Q: What is the target?

A: It is cobalt-precorrin-6A reductase from the Rhizobium/Agrobacterium group, possibly just one domain of it.

Q: Here is the target sequence: MPGRVERYLILGGTAEAASLAATLTQAGEAEVITSLAGRTASPEPLPGLVRIGGFGGVDGLVGYLRAESITRVYDATHPFARTISANAAAACQQTGIPLHVMTRPMWQQHPDDMWINVDTLEQAVKVLPENARVFLALGRQYIEAFSHRKDCHFALRMVDAPVHDPGFADAHIILGKAQADWTKEKQMLESFNITHVVARNSGGDAGYGKIIAARALRIPIVMIGRSCNVAPAKT

The binder is a nanobody, starting as: QVQLVESGGGLVQAGGSLRLSCAASGSISGFRSLGWYRQAPGKQRELVAAIGLLNFIWYADSVKGRFTLSRDNAKNTVYLQMNSLKPEDTAVYYCNVYRGEDYWGQGTQVTVSS

In silico complex, binder last:
Amino acid sequence: MPGRVERYLILGGTAEAASLAATLTQAGEAEVITSLAGRTASPEPLPGLVRIGGFGGVDGLVGYLRAESITRVYDATHPFARTISANAAAACQQTGIPLHVMTRPMWQQHPDDMWINVDTLEQAVKVLPENARVFLALGRQYIEAFSHRKDCHFALRMVDAPVHDPGFADAHIILGKAQADWTKEKQMLESFNITHVVARNSGGDAGYGKIIAARALRIPIVMIGRSCNVAPAKT
Amino acid sequence: QVQLVESGGGLVQAGGSLRLSCAASGSISGFRSLGWYRQAPGKQRELVAAIGLLNFIWYADSVKGRFTLSRDNAKNTVYLQMNSLKPEDTAVYYCNVYRGEDYWGQGTQVTVSS
Repeated sequence: MPGRVERYLILGGTAEAASLAATLTQAGEAEVITSLAGRTASPEPLPGLVRIGGFGGVDGLVGYLRAESITRVYDATHPFARTISANAAAACQQTGIPLHVMTRPMWQQHPDDMWINVDTLEQAVKVLPENARVFLALGRQYIEAFSHRKDCHFALRMVDAPVHDPGFADAHIILGKAQADWTKEKQMLESFNITHVVARNSGGDAGYGKIIAARALRIPIVMIGRSCNVAPAKT
Repeated sequence: QVQLVESGGGLVQAGGSLRLSCAASGSISGFRSLGWYRQAPGKQRELVAAIGLLNFIWYADSVKGRFTLSRDNAKNTVYLQMNSLKPEDTAVYYCNVYRGEDYWGQGTQVTVSS
């Protein structure tokens, strides 16, 4: 009996993308290909096939979709991955391949929150008061904007130890992932005497613990919106 | 143990000004937050403005540029200067101090007529 082979492309190195890859591979209905921008520290096991690197814009992605006989695309990229998401939409429209976007709602400000909403990393740096003790819950490529604030202490959350000196005059590295349990986030903020939290509005449950913790501790959050004009460095 | 007494509320025409005061009966040593909440009829209580650690002052977006929070440490008193008042600012205003637990005043009514 001839069978039809479904081939799914998952975009993103996010936790959501990994969970989706596991679910779809276990279902056994398709060959799953997960596309990652790059991995340099600790490779995480993913079921199915993995490719690394960009596609070369819309035209390159169209070429890939056709050459690999992709039958469905899942956009599971981070909410701030604006360029790849736009390219996926355009490429899927051109090829007629179904696109499923894994949407994640933005966090909404609670009435007890002290959010300082900003549009750019530069604004986020400027609003910090002198001698602040700042928890940075940002991606590695965004923390360096803060390093010239030599008057501040920074607590930097990272999944992996940094390969290069991040260039901070006064910083502490916290190895680990964001904790959904807000009481663990509260303990961490207290133990470092944090006065301000800086975060991107990524939405989702995994990162919300620090928001609840800051609320409980009456700590302001410098919240960087999704319409931020600062793009990450291209890889 | 801190007792908080609000004053300065009242009725004012839209566009007018009021100054709220919150006098603390004792030391506010070690507080993490001192400020004002408000609750309009049928709505959830919301933070309006607060002085936090490092004397950082936060304002809700709805009041930025119109309200000014200040304090007089010698008098253990906090002030909320409210300018360019709108009917939407009508609420009971509560003084709050937080230092591991909340302390609340009894509230002062602000009514802004159109």

Where does it sit?

A: The site spans strand, loop and helix, mainly around target residues 109–117, 127–132, 194–196 and 216–220. Numbering runs sequentially along each chain, without an antibody scheme. All structures here, and all verdicts on whether a mutation helps, harms or preserves binding, are computed rather than measured.

Q: Each candidate faces the baseline, the best design so far. How does the binder mutation S33M do?

A: It comes out ahead in the prediction and joins the baseline. In CDR1, serine rests against target R218. Methionine keeps that contact and also reaches target M114, although binder F56 loses touch with target H196. The longer, nonpolar side chain probably fills the space better.

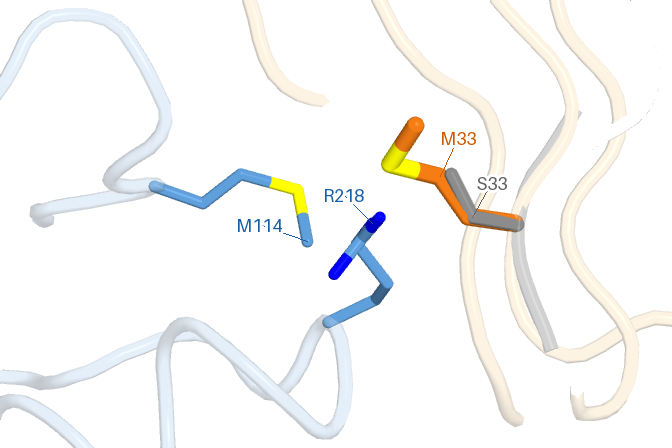
S33M beside target M114 and R218, with the old side chain gray, the new one orange and target residues blue. These views use one predicted model apiece and draw its polar contacts as dashes; the discussion ignores those that don't recur across predictions.

Q: What about Y98E, in CDR3?

A: That candidate falls far behind in the prediction, so tyrosine stays. Y98 hydrogen-bonds to the backbone of target A216 and lies against target R218. With glutamate, the binder cannot be placed reliably. A negative charge might seem suited to arginine, but it apparently cannot replace the broad ring.

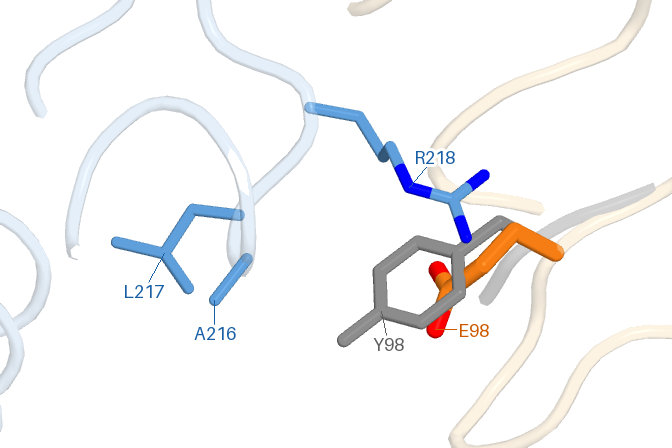
Y98E with target A216, L217 and R218.

Q: And W58G, in CDR2?

A: The prediction puts it far behind, and it is dropped. Tryptophan covers target M114 and hydrogen-bonds to the backbone of target W115. Glycine has no side chain to offer, and no dependable binding arrangement emerges, which suggests that W58 is an anchor.

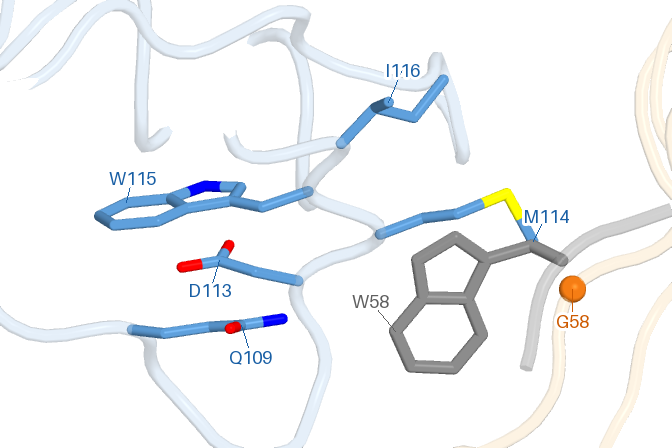
W58G with target Q109 and D113 through I116.

Q: What does F31Y do?

A: It comes out level in the prediction, and the baseline keeps phenylalanine. Neither ring at this CDR1 position touches the target consistently, so the added hydroxyl presumably has little to engage. Binder F56 picks up contacts with target P129 and H196, without evident benefit.

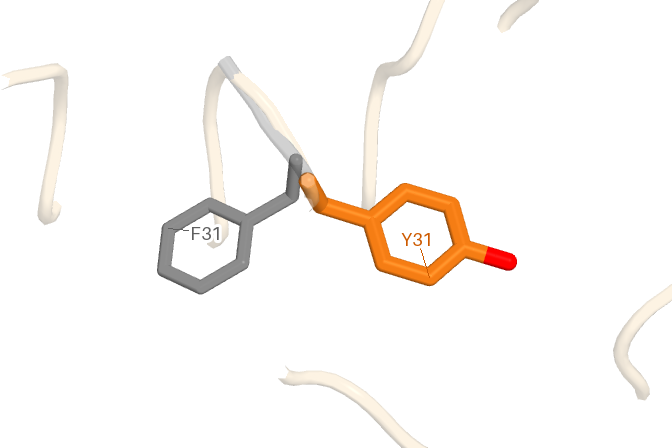
F31Y, with no target residue near enough to draw.

Q: How does L53H fare?

A: This CDR2 mutation lands behind in the prediction and is not kept. Histidine leans on target T195 as leucine does, while binder R32 loses its hydrogen bond to the backbone of target L217. The rigid, polar ring may fit less comfortably, but the contacts do not settle the cause.

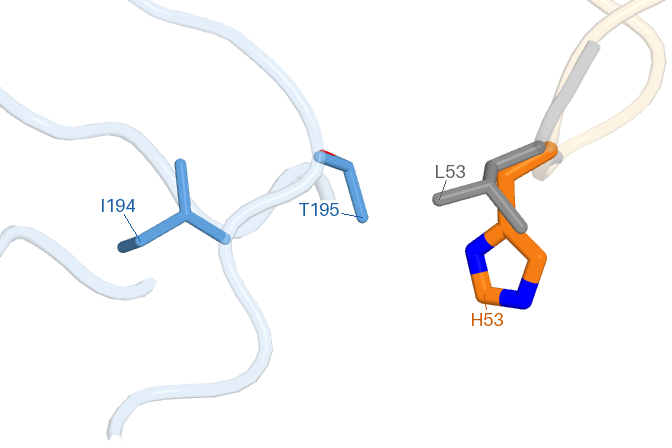
L53H beside target I194 and T195.

Q: What happens with D102W, in CDR3?

A: It comes out far behind in the prediction, so aspartate remains. D102 forms a salt bridge with target R218. Tryptophan removes the charge and adds bulk, and the binder finds no convincing placement. Either change could be responsible.

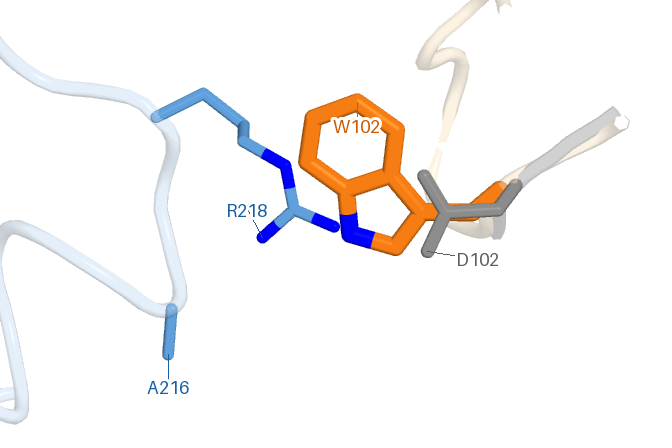
D102W laid onto the earlier design's pose, with target A216 and R218.

Q: How about W58Y?

A: Tyrosine ends up behind in the prediction, and the baseline stands. It still contacts target M114, but hydrogen-bonds to target Q109 instead of the W115 backbone. Binder L54 also gains contact with target P129. These additions seem not to make up for tryptophan's larger ring and original hydrogen bond.

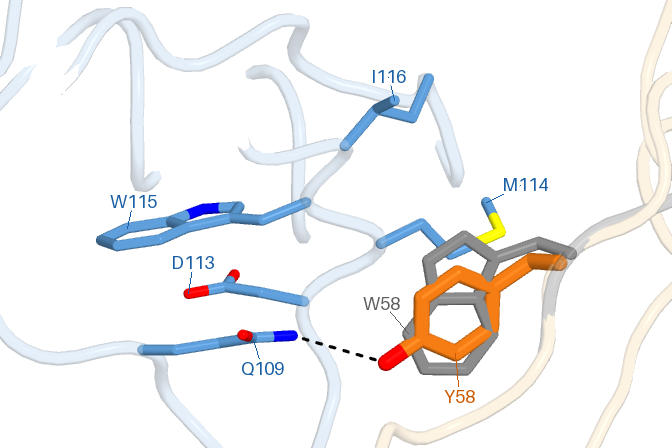
W58Y with target Q109, M114, W115 and their neighbours.

Q: Where does D102E land?

A: Level with the baseline in the prediction, so it is not carried forward. Glutamate forms the same salt bridge with target R218. The position appears to tolerate a little extra length when the negative charge is preserved.

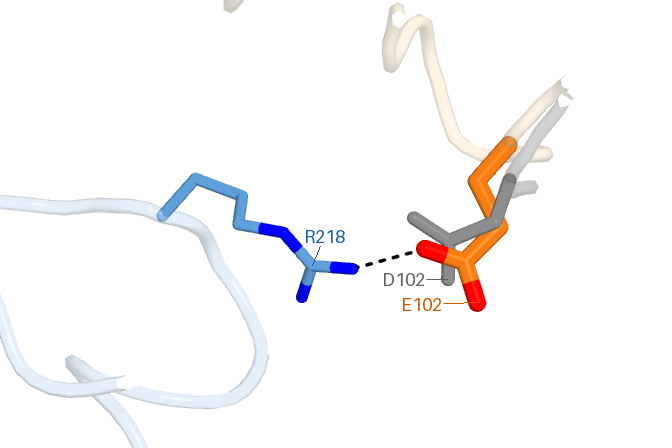
D102E beside target R218.

Q: And D102I?

A: The prediction leaves it far behind, and D102 stays. Isoleucine cannot form the salt bridge with target R218, and the binder's position becomes uncertain. Since isoleucine is much smaller than tryptophan, lost charge looks a likelier explanation than bulk alone.

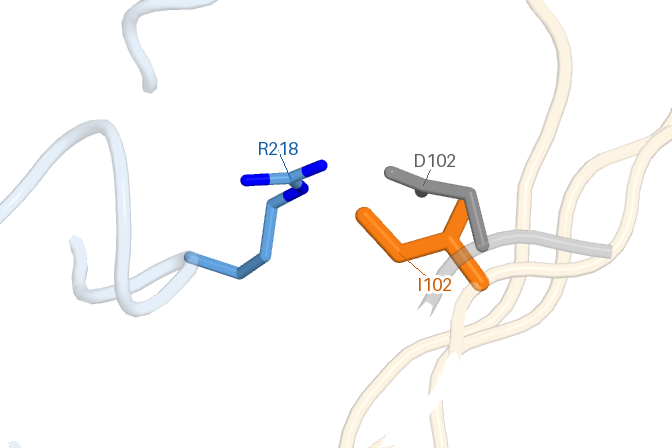
D102I laid onto the earlier design's pose, with target R218.

Q: What does D102V give?

A: Another candidate far behind in the prediction, also set aside. The bridge to target R218 disappears and the binder sits differently, with valine against target A22, T23 and Q26. Those residues lie outside the original site, so these contacts reflect a displaced binder.

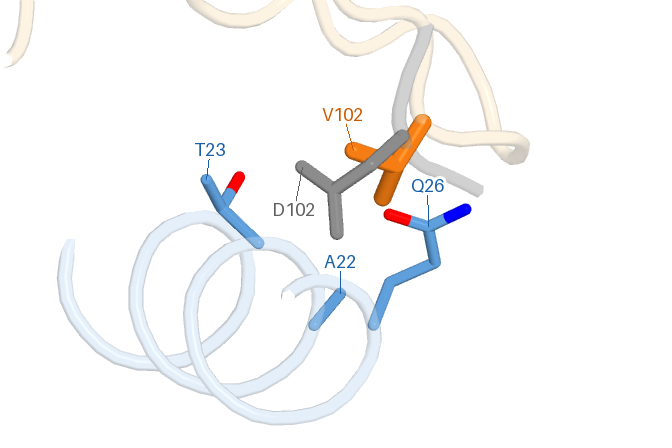
D102V with target A22, T23 and Q26, the old binder laid onto the new pose.

Q: What about G52A, in CDR2?

A: It comes out ahead in the prediction, so the baseline now carries S33M and G52A. Glycine makes no consistent contact, whereas alanine's methyl group nestles against target M114 and P220. Nearby, binder F56 gains contacts with target P129 and H196, and binder W58 with target I116. The methyl plausibly fills a small hydrophobic gap and steadies the loop.

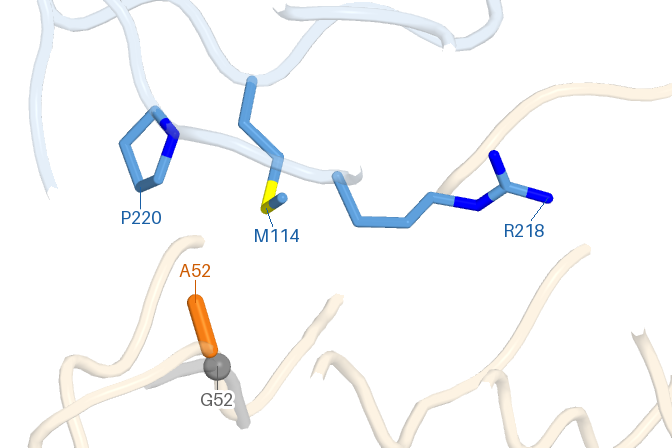
G52A with target M114, R218 and P220.

Q: How does D102M compare with that baseline?

A: It trails far behind in the prediction and is discarded. The salt bridge with target R218 is lost, and methionine meets target Q26 in a different binding arrangement. Even a flexible side chain of roughly glutamate's size seems inadequate without the charge.

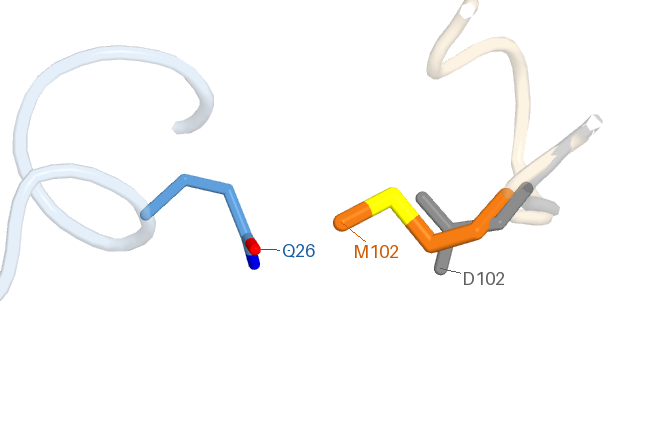
D102M with target Q26, the old binder laid onto the new pose.

Q: And A52D?

A: Aspartate comes out far behind in the prediction, so alanine is retained. Its contacts with target M114 and P220 give way to a mere brush with target H196, and binder L53 loses contact with target T195. A larger, charged group is probably costly to bury in this small, nonpolar space.

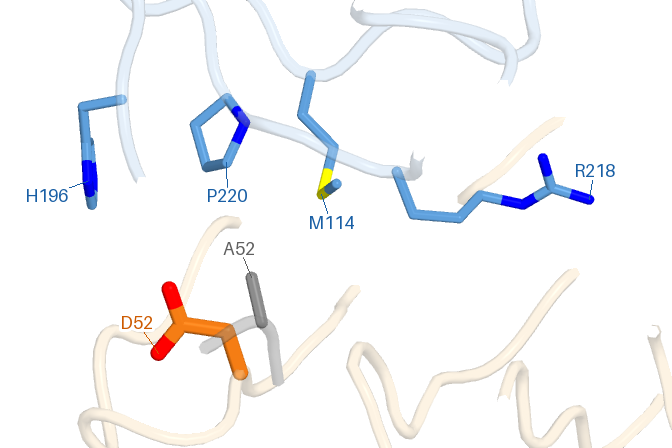
A52D with target M114, H196, R218 and P220.

Q: What is the result for W58L?

A: The prediction places it far behind, and tryptophan stays. Leucine keeps contact with target M114 and I116 and adds P220, but loses the hydrogen bond to the W115 backbone. Elsewhere, binder R45 gains a salt bridge with target D112, while binder L54 and F56 reach target P129 and V127, respectively. However, binder R32 loses its bond to the target L217 backbone, and binder A52 separates from target M114. New contacts apparently cannot replace the particular fit of tryptophan.

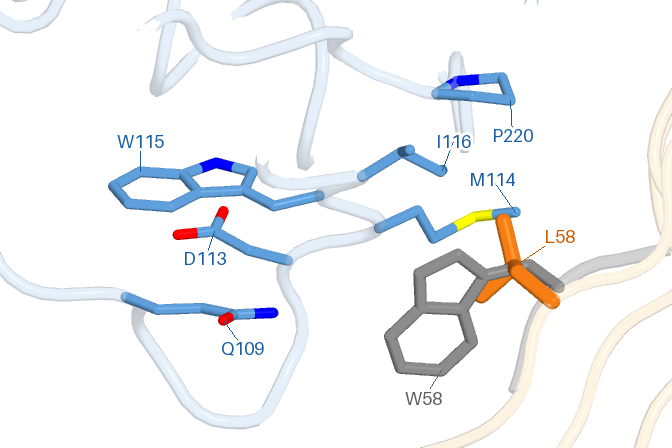
W58L among target residues including M114, W115, I116 and P220.

Q: How does L53S turn out?

A: It draws level in the prediction, leaving the baseline unchanged. Serine touches target T195 as leucine does, and binder R32 loses its hydrogen bond to the target L217 backbone. L53H loses that bond too, so the loss alone is unlikely to explain histidine's setback. Shape may matter more than polarity here.

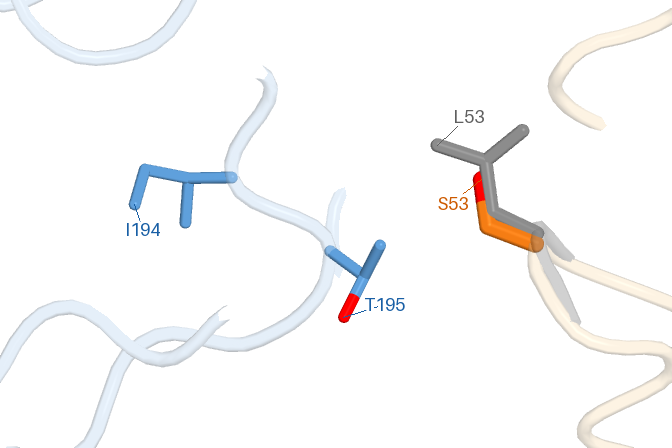
L53S beside target I194 and T195.

Q: Which design is best overall?

A: The one combining S33M and G52A, which comes out far ahead of the start in the prediction and has a confidently modelled interface. Its sequence is: QVQLVESGGGLVQAGGSLRLSCAASGSISGFRMLGWYRQAPGKQRELVAAIALLNFIWYADSVKGRFTLSRDNAKNTVYLQMNSLKPEDTAVYYCNVYRGEDYWGQGTQVTVSS

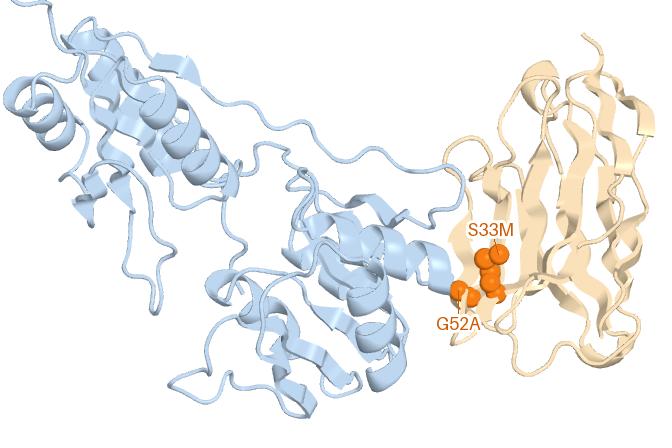
The final complex, with the target pale blue, the binder pale orange and the S33M and G52A side chains as orange spheres.

Q: What does this target want from a binder?

A: The predictions favor nonpolar packing around target M114, supplied by methionine at binder position 33, a small alanine at 52 and tryptophan at 58, which also hydrogen-bonds to the target W115 backbone. At target R218, they favor tyrosine at binder position 98 and a negative charge at 102, either aspartate or glutamate.

Binder R32, L54 and F56 and framework residues Q44, E46 and L47 also line the modelled interface, though alternatives there are untested. Binder position 31 tolerates tyrosine, and 53 tolerates serine. The predictions argue against hydrophobic replacements at 102, glutamate at 98, aspartate at 52, histidine at 53 and smaller substitutes for tryptophan at 58.